# Nanobody substitutions against a DUF6881 protein

The target was a DUF6881 domain-containing protein from Pseudoduganella.

Target sequence: MIYVDVLWLHTDDALPVRIVSELDAQRYEVRKLEFFRTRGVGFAESDFAFGSTELDPAPVPELPQINADTRRHGAEISAQEFEALWRQYASA

Starting nanobody, numbered sequentially rather than by an antibody scheme: EVQLVESGGGLVQAGGSLGLSCSASGLTFSDYSTGWYRQAPGKQREFVARISSGGSTYYADTVKGRFTISRDNAKNTVYLQMNSLKPEDTAVYYCSSLRNAYDEYWGQGTLVTVSS

Predicted starting complex, target first:
């Protein structure tokens, strides 16, 4: 599993400002958290989704490609860091 | 190749209505979050409306109640119905689609002019 945390600089309140993702070896989304400026946190996993957040069927780009866009700042995080965020925000 | 093309722009009097369309080739709108943005001369581009892949809609405060975004999946087209138009709505209107927050495409824009 691969874990990424991406900050996204923009002014669109309908889009997340931070995306934290659990990816499989082919970089497809398995679980994800989306943090919004005004409407809280959405989350999704294979059979469950909340806050209009959904898993995307396309793979997530590699970090160098993400970071080539100056509006985005992505980093790899640990599984432990992801699980802490998931426990905190993905409560049903 | 992905291409987004806006249409429906033109001159309209204040209080009037205008419908914009965004057609896509190379992507399927039901897989994307698609939004409308506008840019007036000398101003920064600003968010207008967005429809998620799941169909949820979002609007800027300045257009709520006047503008409606919708999607026709069969025609692979996103629409922006603009009612009660004001001179301050004058701008070039762009559609933009993205998936996974990273796969982002833009149209070339369509000019809307609202005269008093």

All structures and binding outcomes here were computed, not measured.

## Trial 1: Y102R

The predicted effect of Y102R on target engagement was a large reduction relative to the starting design, the first incumbent. In the binder's CDR3, Y102 had rested against target V6, V60, P61, I66 and R72, a mostly nonpolar patch well suited to an aromatic ring. The arginine variant could not be placed reliably on the target. Losing the ring and bringing a positive charge close to target R72 probably both hurt, and Y102 was kept.

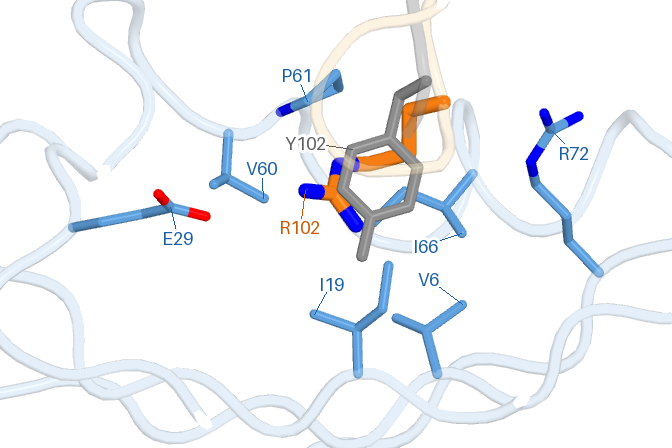
Y102R with target V6, V60, P61, I66 and R72, showing the old side chain in gray, the new one in orange and target residues in blue. These views use one predicted model apiece and draw its polar contacts as dashes; some don't hold up in repeat predictions, and the text doesn't count them.

## Trial 2: R50W

For predicted binding, R50W was strongly detrimental, and the incumbent stayed. Binder R50, in CDR2, had formed a salt bridge with target D12 and lain against A14 and L15 of the same target loop. Tryptophan gave no dependable model of the complex. It could not supply the charge pairing, and its rigid bulk may have crowded the loop, but this trial did not separate the two explanations.

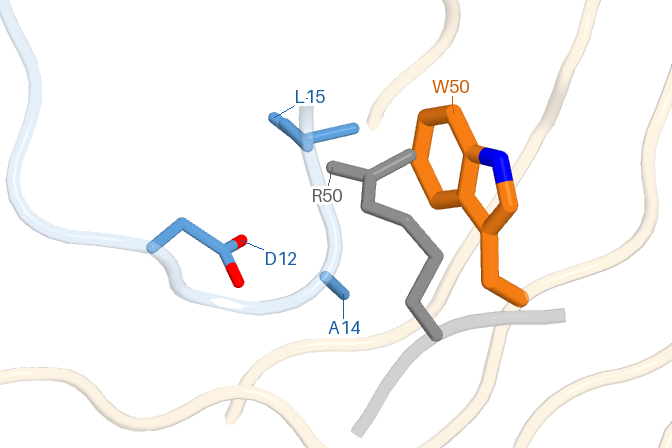
R50W beside target D12, A14 and L15.

## Trial 3: S53T

S53T, within the binder's CDR2, had a neutral influence on predicted binding and was not adopted. The serine had only grazed target E54, and threonine made no consistent contact. The position appeared to lie at the fringe of the interface, where an extra methyl group had little to gain or disturb.

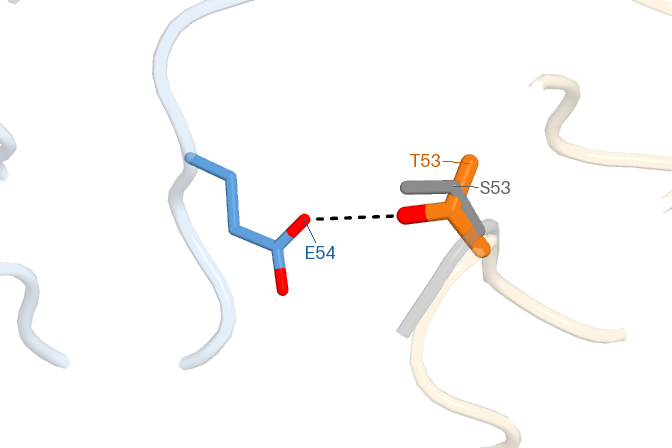
S53T shown with target E54.

## Trial 4: Y58F

The modeled complex suggested that Y58F left binding about level with the incumbent, so tyrosine remained. At this CDR2 position, both rings leaned on target A14 and R39. Because phenylalanine is tyrosine without the hydroxyl, the comparison implied that this group contributed little.

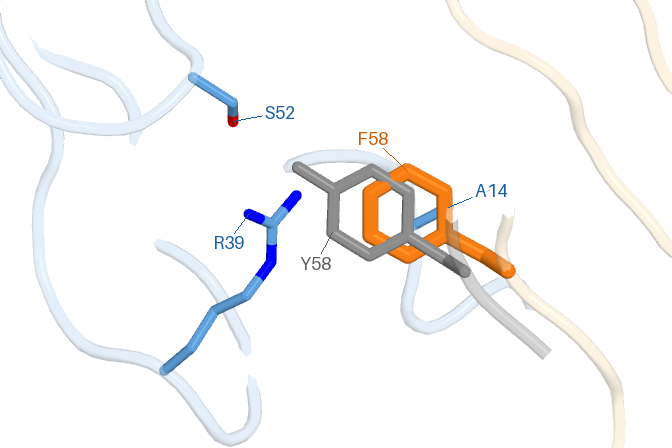
Y58F with target A14, R39 and S52.

## Trial 5: Y102L

Following Y102L, predicted binding was reduced, and the substitution was dropped. The tyrosine's fit against target V6, V60, P61, I66 and R72 gave way to an uncertain binding geometry. Leucine is hydrophobic, but it is shorter and branched, and it probably could not cover the patch as a flat ring did.

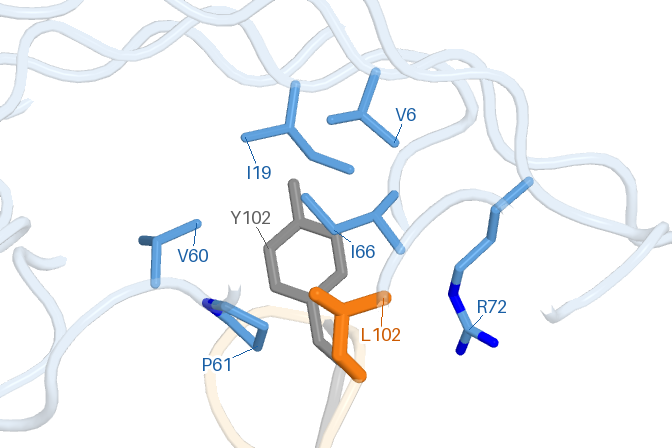
Y102L among target V6, I19, V60, P61, I66 and R72.

## Trial 6: E104R

The computed effect of E104R on target engagement was a steep drop relative to the incumbent, which was retained. Binder E104, in CDR3, had made a salt bridge with target R71 while sitting near the like charge of target D69. No reliable complex emerged with arginine. Reversing the charge might have eased repulsion from D69, but turning the attraction to R71 into repulsion apparently mattered more.

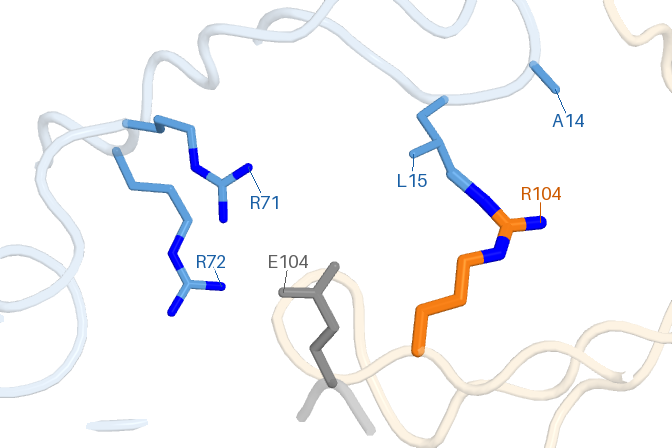
E104R with target A14, L15, R71 and R72.

## Trial 7: R99K

For predicted binding, R99K was neutral and was not carried forward. Binder R99, in CDR3, had lain against target D56 and formed a salt bridge with it, whereas lysine only brushed target D56 and A58. Giving up the bridge cost nothing evident, perhaps because ion pairs compete with water and often yield little net benefit.

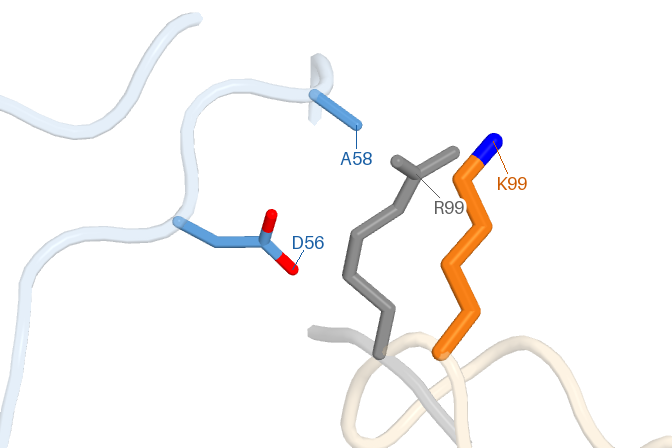
R99K next to target D56 and A58.

## Trial 8: A101R

A101R, within the binder's CDR3, favored predicted binding, and this variant became the incumbent. Alanine had touched target W8 and made a backbone hydrogen bond to target R72. Arginine preserved both interactions, reached target P16 and I19, and added a salt bridge with target E34.

The gain plausibly came from both parts of the side chain, with the long aliphatic stem covering nonpolar surface and the charged tip pairing with the acid. Together these seemed to outweigh the nearby positive charge of target K32.

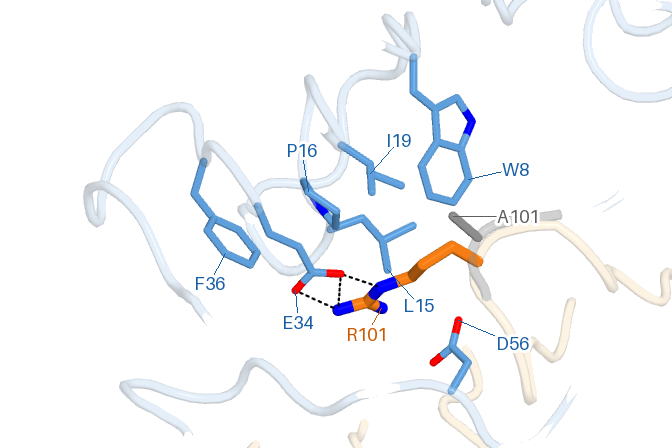
A101R with target W8, P16, I19, E34 and F36.

## Trial 9: Y58R

The modeled complex suggested that Y58R tightened binding, and it joined A101R in the incumbent. Just before this substitution, binder Y58 had rested on target A14. Arginine kept that contact and formed a salt bridge with target D12, which neither aromatic residue at this position could offer.

Contacts shifted elsewhere too. Binder framework residue W106 came to lie against target R71, binder Y37 lost its hydrogen bond to target D12, and binder R50 lost its packing against target D12 and L15. The new salt bridge was a likely source of the gain, although the wider rearrangement may have contributed.

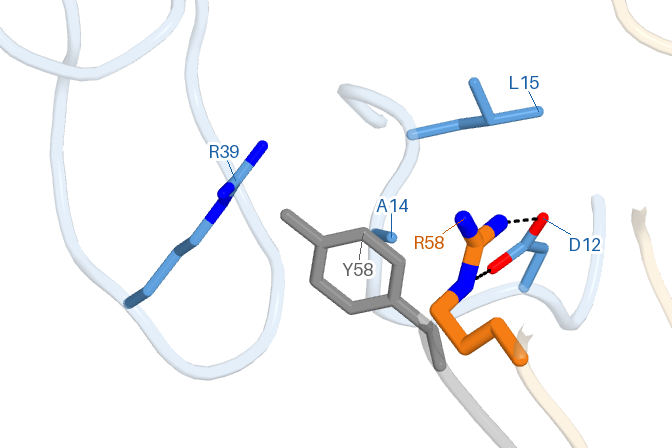
Y58R alongside target D12, A14, L15 and R39.

## Trial 10: E104Y

Following E104Y, predicted binding was greatly reduced, so glutamate stayed. In the incumbent, binder E104 now bridged to both R71 and R72 of the target, still with target D69 nearby. The tyrosine variant had no trustworthy placement. Since an uncharged replacement also fared badly, the loss of the carboxylate was the simplest explanation for both this result and E104R, though both replacements added bulk as well.

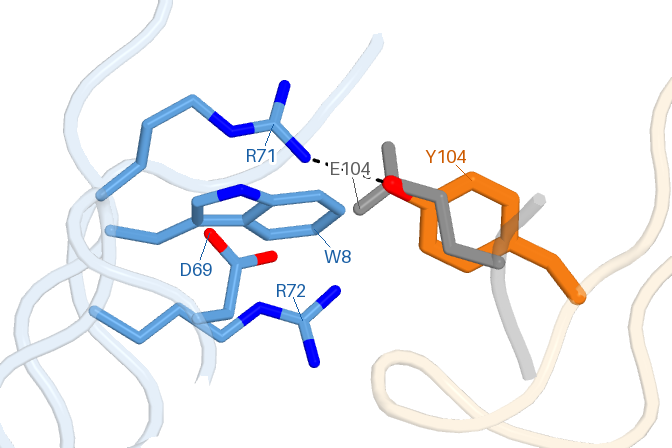
E104Y with target W8, D69, R71 and R72.

## Trial 11: R101L

The predicted effect of R101L on target engagement was a large loss, and the incumbent stood. Binder R101 had lain along target P16 and I19, paired with target E34, and made backbone hydrogen bonds to target D56 and R72. With leucine, the complex was too uncertain for contacts to be assigned. Leucine has neither arginine's reach nor its charge, so nonpolar contact alone seemed a poor replacement.

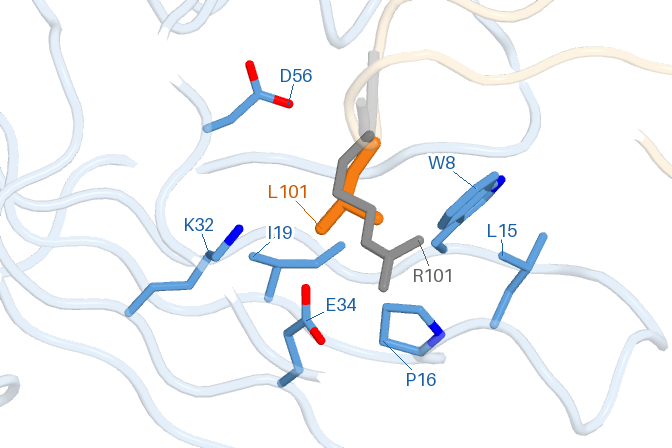
R101L amid target P16, I19, K32, E34 and D56.

## Trial 12: L98E

For modeled binding, L98E was severely detrimental and was discarded. Binder L98, in CDR3, had nestled against target W8 and L15, and the glutamate variant found no convincing binding mode. Burying a carboxylate against these hydrophobic side chains would strip it of water, a cost that probably contributed to the loss.

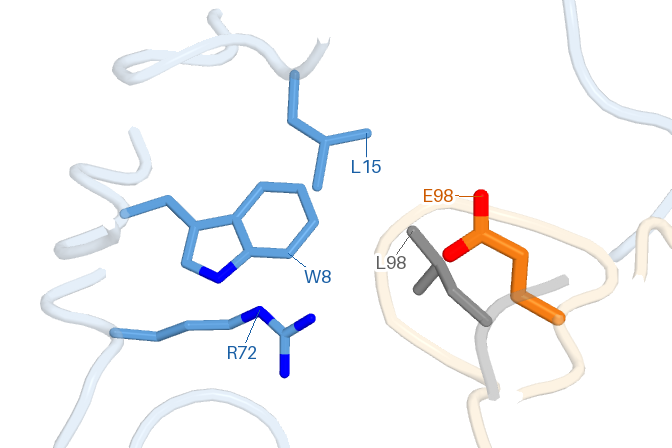
L98E with target W8, L15 and R72.

## Trial 13: R58N

R58N, within CDR2, disfavored predicted binding, and arginine was retained. Binder R58 had made a salt bridge with target D12 and contacted target A14, while the shorter, uncharged asparagine scarcely reached either. This supported the inference from Y58R that length and positive charge were useful here.

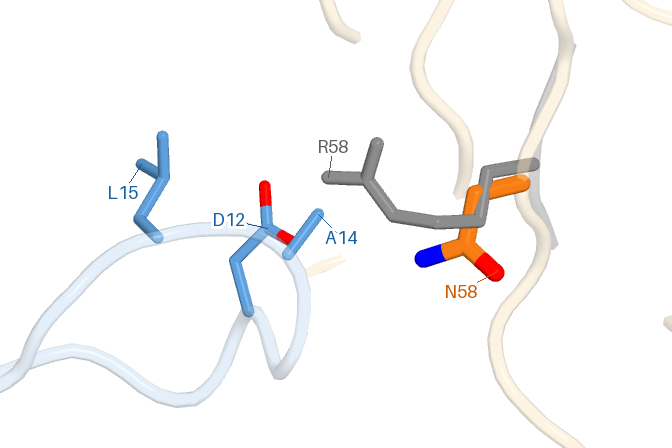
R58N near target D12, A14 and L15.

## Trial 14: Y102Q

Modeling suggested that Y102Q greatly loosened binding versus the incumbent, which was kept. Tyrosine had still been seated on target V6, V60, P61, I66 and R72, whereas glutamine yielded no well-defined complex. Glutamine can form hydrogen bonds as tyrosine can, but its flexible, polar side chain was probably a poor match for the largely hydrophobic surface.

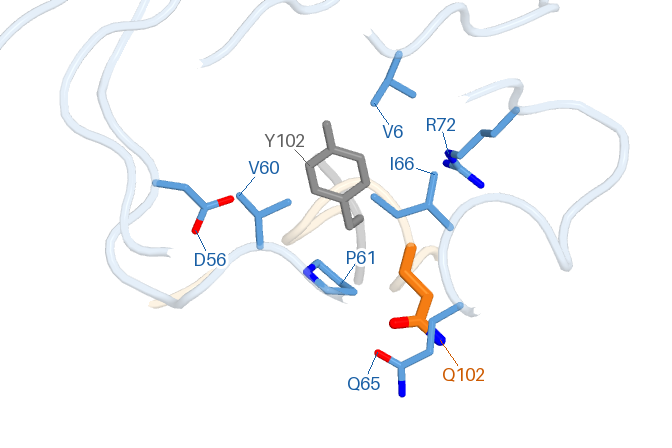
Y102Q with target V6, V60, P61, Q65, I66 and R72.

## Trial 15: Y102L

Following Y102L, this time on the A101R/Y58R incumbent, predicted binding was sharply reduced, and tyrosine stayed. As in trial 5, removing the ring from the patch around target V60, P61 and I66 left the binder without a reliable placement. The gains at binder positions 58 and 101 had evidently not made the aromatic contact dispensable.

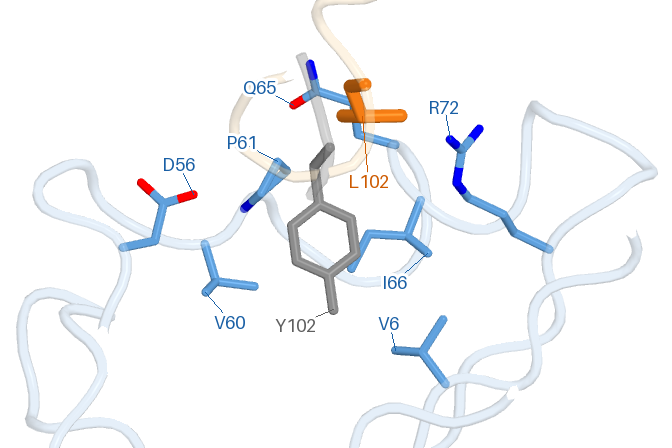
Y102L beside target V6, D56, V60, P61, I66 and R72.

## Trial 16: R101H

The computed effect of R101H on target engagement was a large reduction, so the incumbent was unchanged. Histidine preserved the contacts with target P16 and I19 and the backbone hydrogen bond to target R72, and it also touched target W8. However, the salt bridge to target E34 became a hydrogen bond, and the backbone hydrogen bond to target D56 disappeared.

Histidine is mostly uncharged at neutral pH. Read alongside alanine and leucine at this position, the result pointed to charge pairing with E34 as a major part of arginine's advantage.

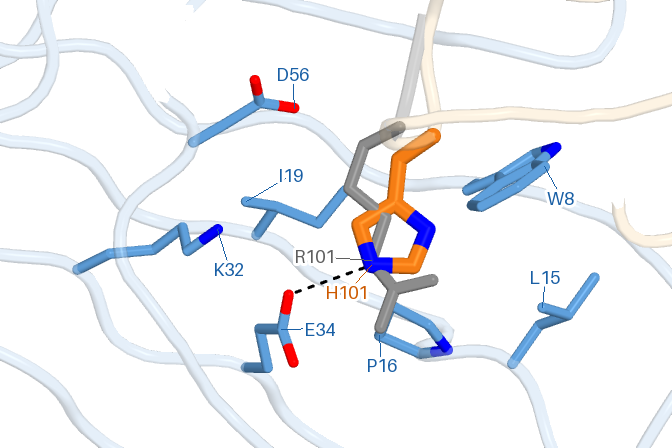
R101H with target W8, P16, I19, E34 and D56.

## Trial 17: N100K

For predicted binding, N100K was detrimental and was not kept. Binder N100, in CDR3, had sat against target D56 and P57. Lysine held those contacts and gained a salt bridge with target E54, but the neighboring binder R101 lost its backbone hydrogen bond to target D56. The new ion pair may have come at the expense of a more valuable backbone fit.

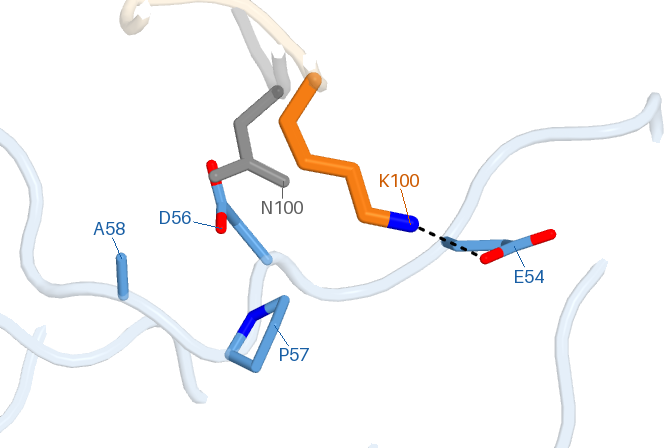
N100K alongside target E54, D56, P57 and A58.

## Trial 18: R50N

R50N, within CDR2, favored predicted binding, making R50N/Y58R/A101R the incumbent. Binder R50 had formed a salt bridge with target D12, whereas asparagine had no lasting contact with the target, so the contacts alone did not explain the gain.

One possibility was that, with binder R58 already paired to D12, a second arginine brought more crowding and repulsion than benefit. Limited room would also fit the result for bulky R50W. Asparagine was not tested without R58, so its benefit may have depended on that residue.

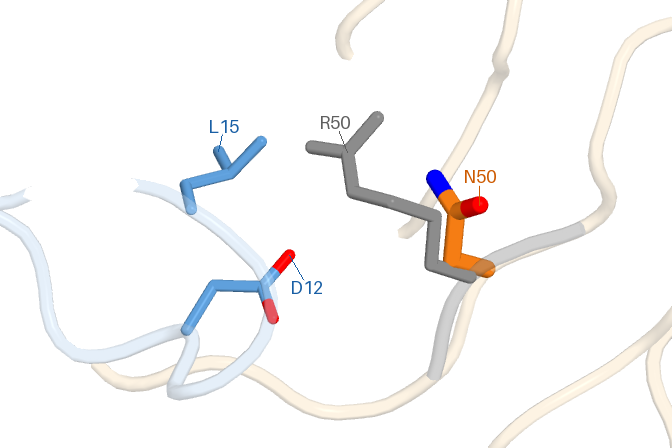
R50N with target D12 and L15.

## Trial 19: L98F

Modeling suggested that L98F loosened binding severely versus the incumbent, and leucine was retained. Binder L98 had again been lying against target W8 and L15, and phenylalanine produced no credible arrangement of the complex. With both a charged and a larger hydrophobic replacement faring poorly, this site appeared to select for size and shape as well as nonpolar character.

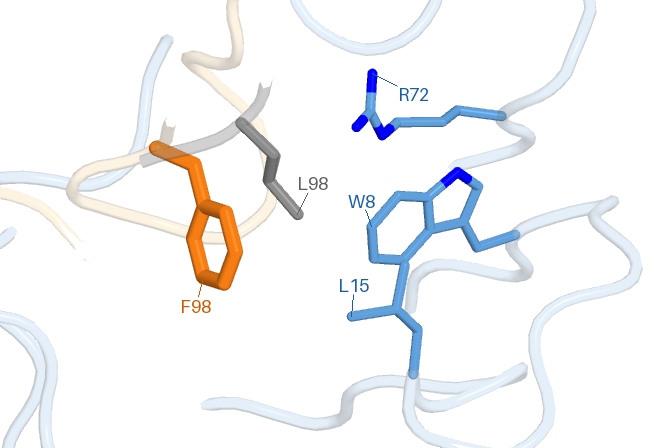
L98F next to target W8, L15 and R72.

## The final design

The best design was R50N/Y58R/A101R, combining the substitutions from trials 8, 9 and 18. Its predicted binding was far better than that of the starting nanobody, and its interface was modeled with confidence.

Final sequence: EVQLVESGGGLVQAGGSLGLSCSASGLTFSDYSTGWYRQAPGKQREFVANISSGGSTRYADTVKGRFTISRDNAKNTVYLQMNSLKPEDTAVYYCSSLRNRYDEYWGQGTLVTVSS

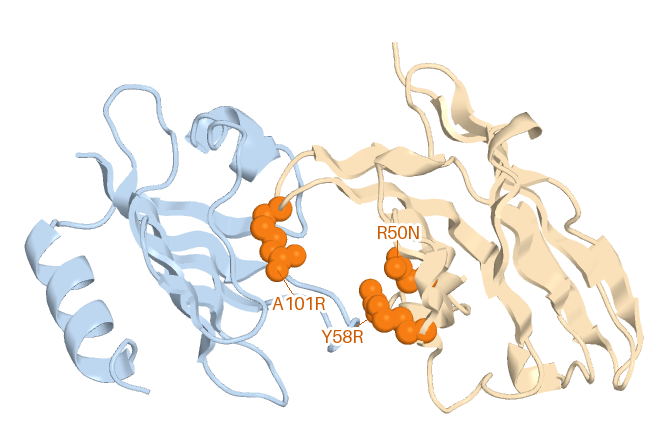
The whole final complex, with the target in pale blue, the binder in pale orange and the side chains changed by R50N/Y58R/A101R as orange spheres.

## What the predictions favored

The binder's CDR3 carried most of the interface. The predictions favored tyrosine at 102, spread over target V6, V60, P61, I66 and R72, and leucine at 98, fitted against target W8 and L15. Around these hydrophobic contacts they favored complementary charges: arginine at 101, reaching past target P16 and I19 to E34, and glutamate at 104, facing target R71 and R72. Asparagine at 100 lay against target D56 and P57 and was compatible with the backbone hydrogen bonds of binder R101.

At the target loop around D12, the preferred arrangement was arginine at binder position 58 with a smaller, uncharged asparagine at 50. Two binder framework residues, neither of them varied, completed the interface. F47 contacted target T11 and D12 and made a backbone hydrogen bond to T11, while W106 rested on target R71. Conservative substitutions at binder positions 53 and 99 made little difference.

The predictions argued against removing the ring at binder position 102, adding charge or bulk at 98, replacing the acid at 104, putting tryptophan at 50, or exchanging arginine at 58 or 101 for a shorter, uncharged residue. They also disfavored lysine at 100 despite its extra salt bridge. Added charge fared best at 58 and 101, where arginine both lay against nonpolar target surface and reached an acidic partner.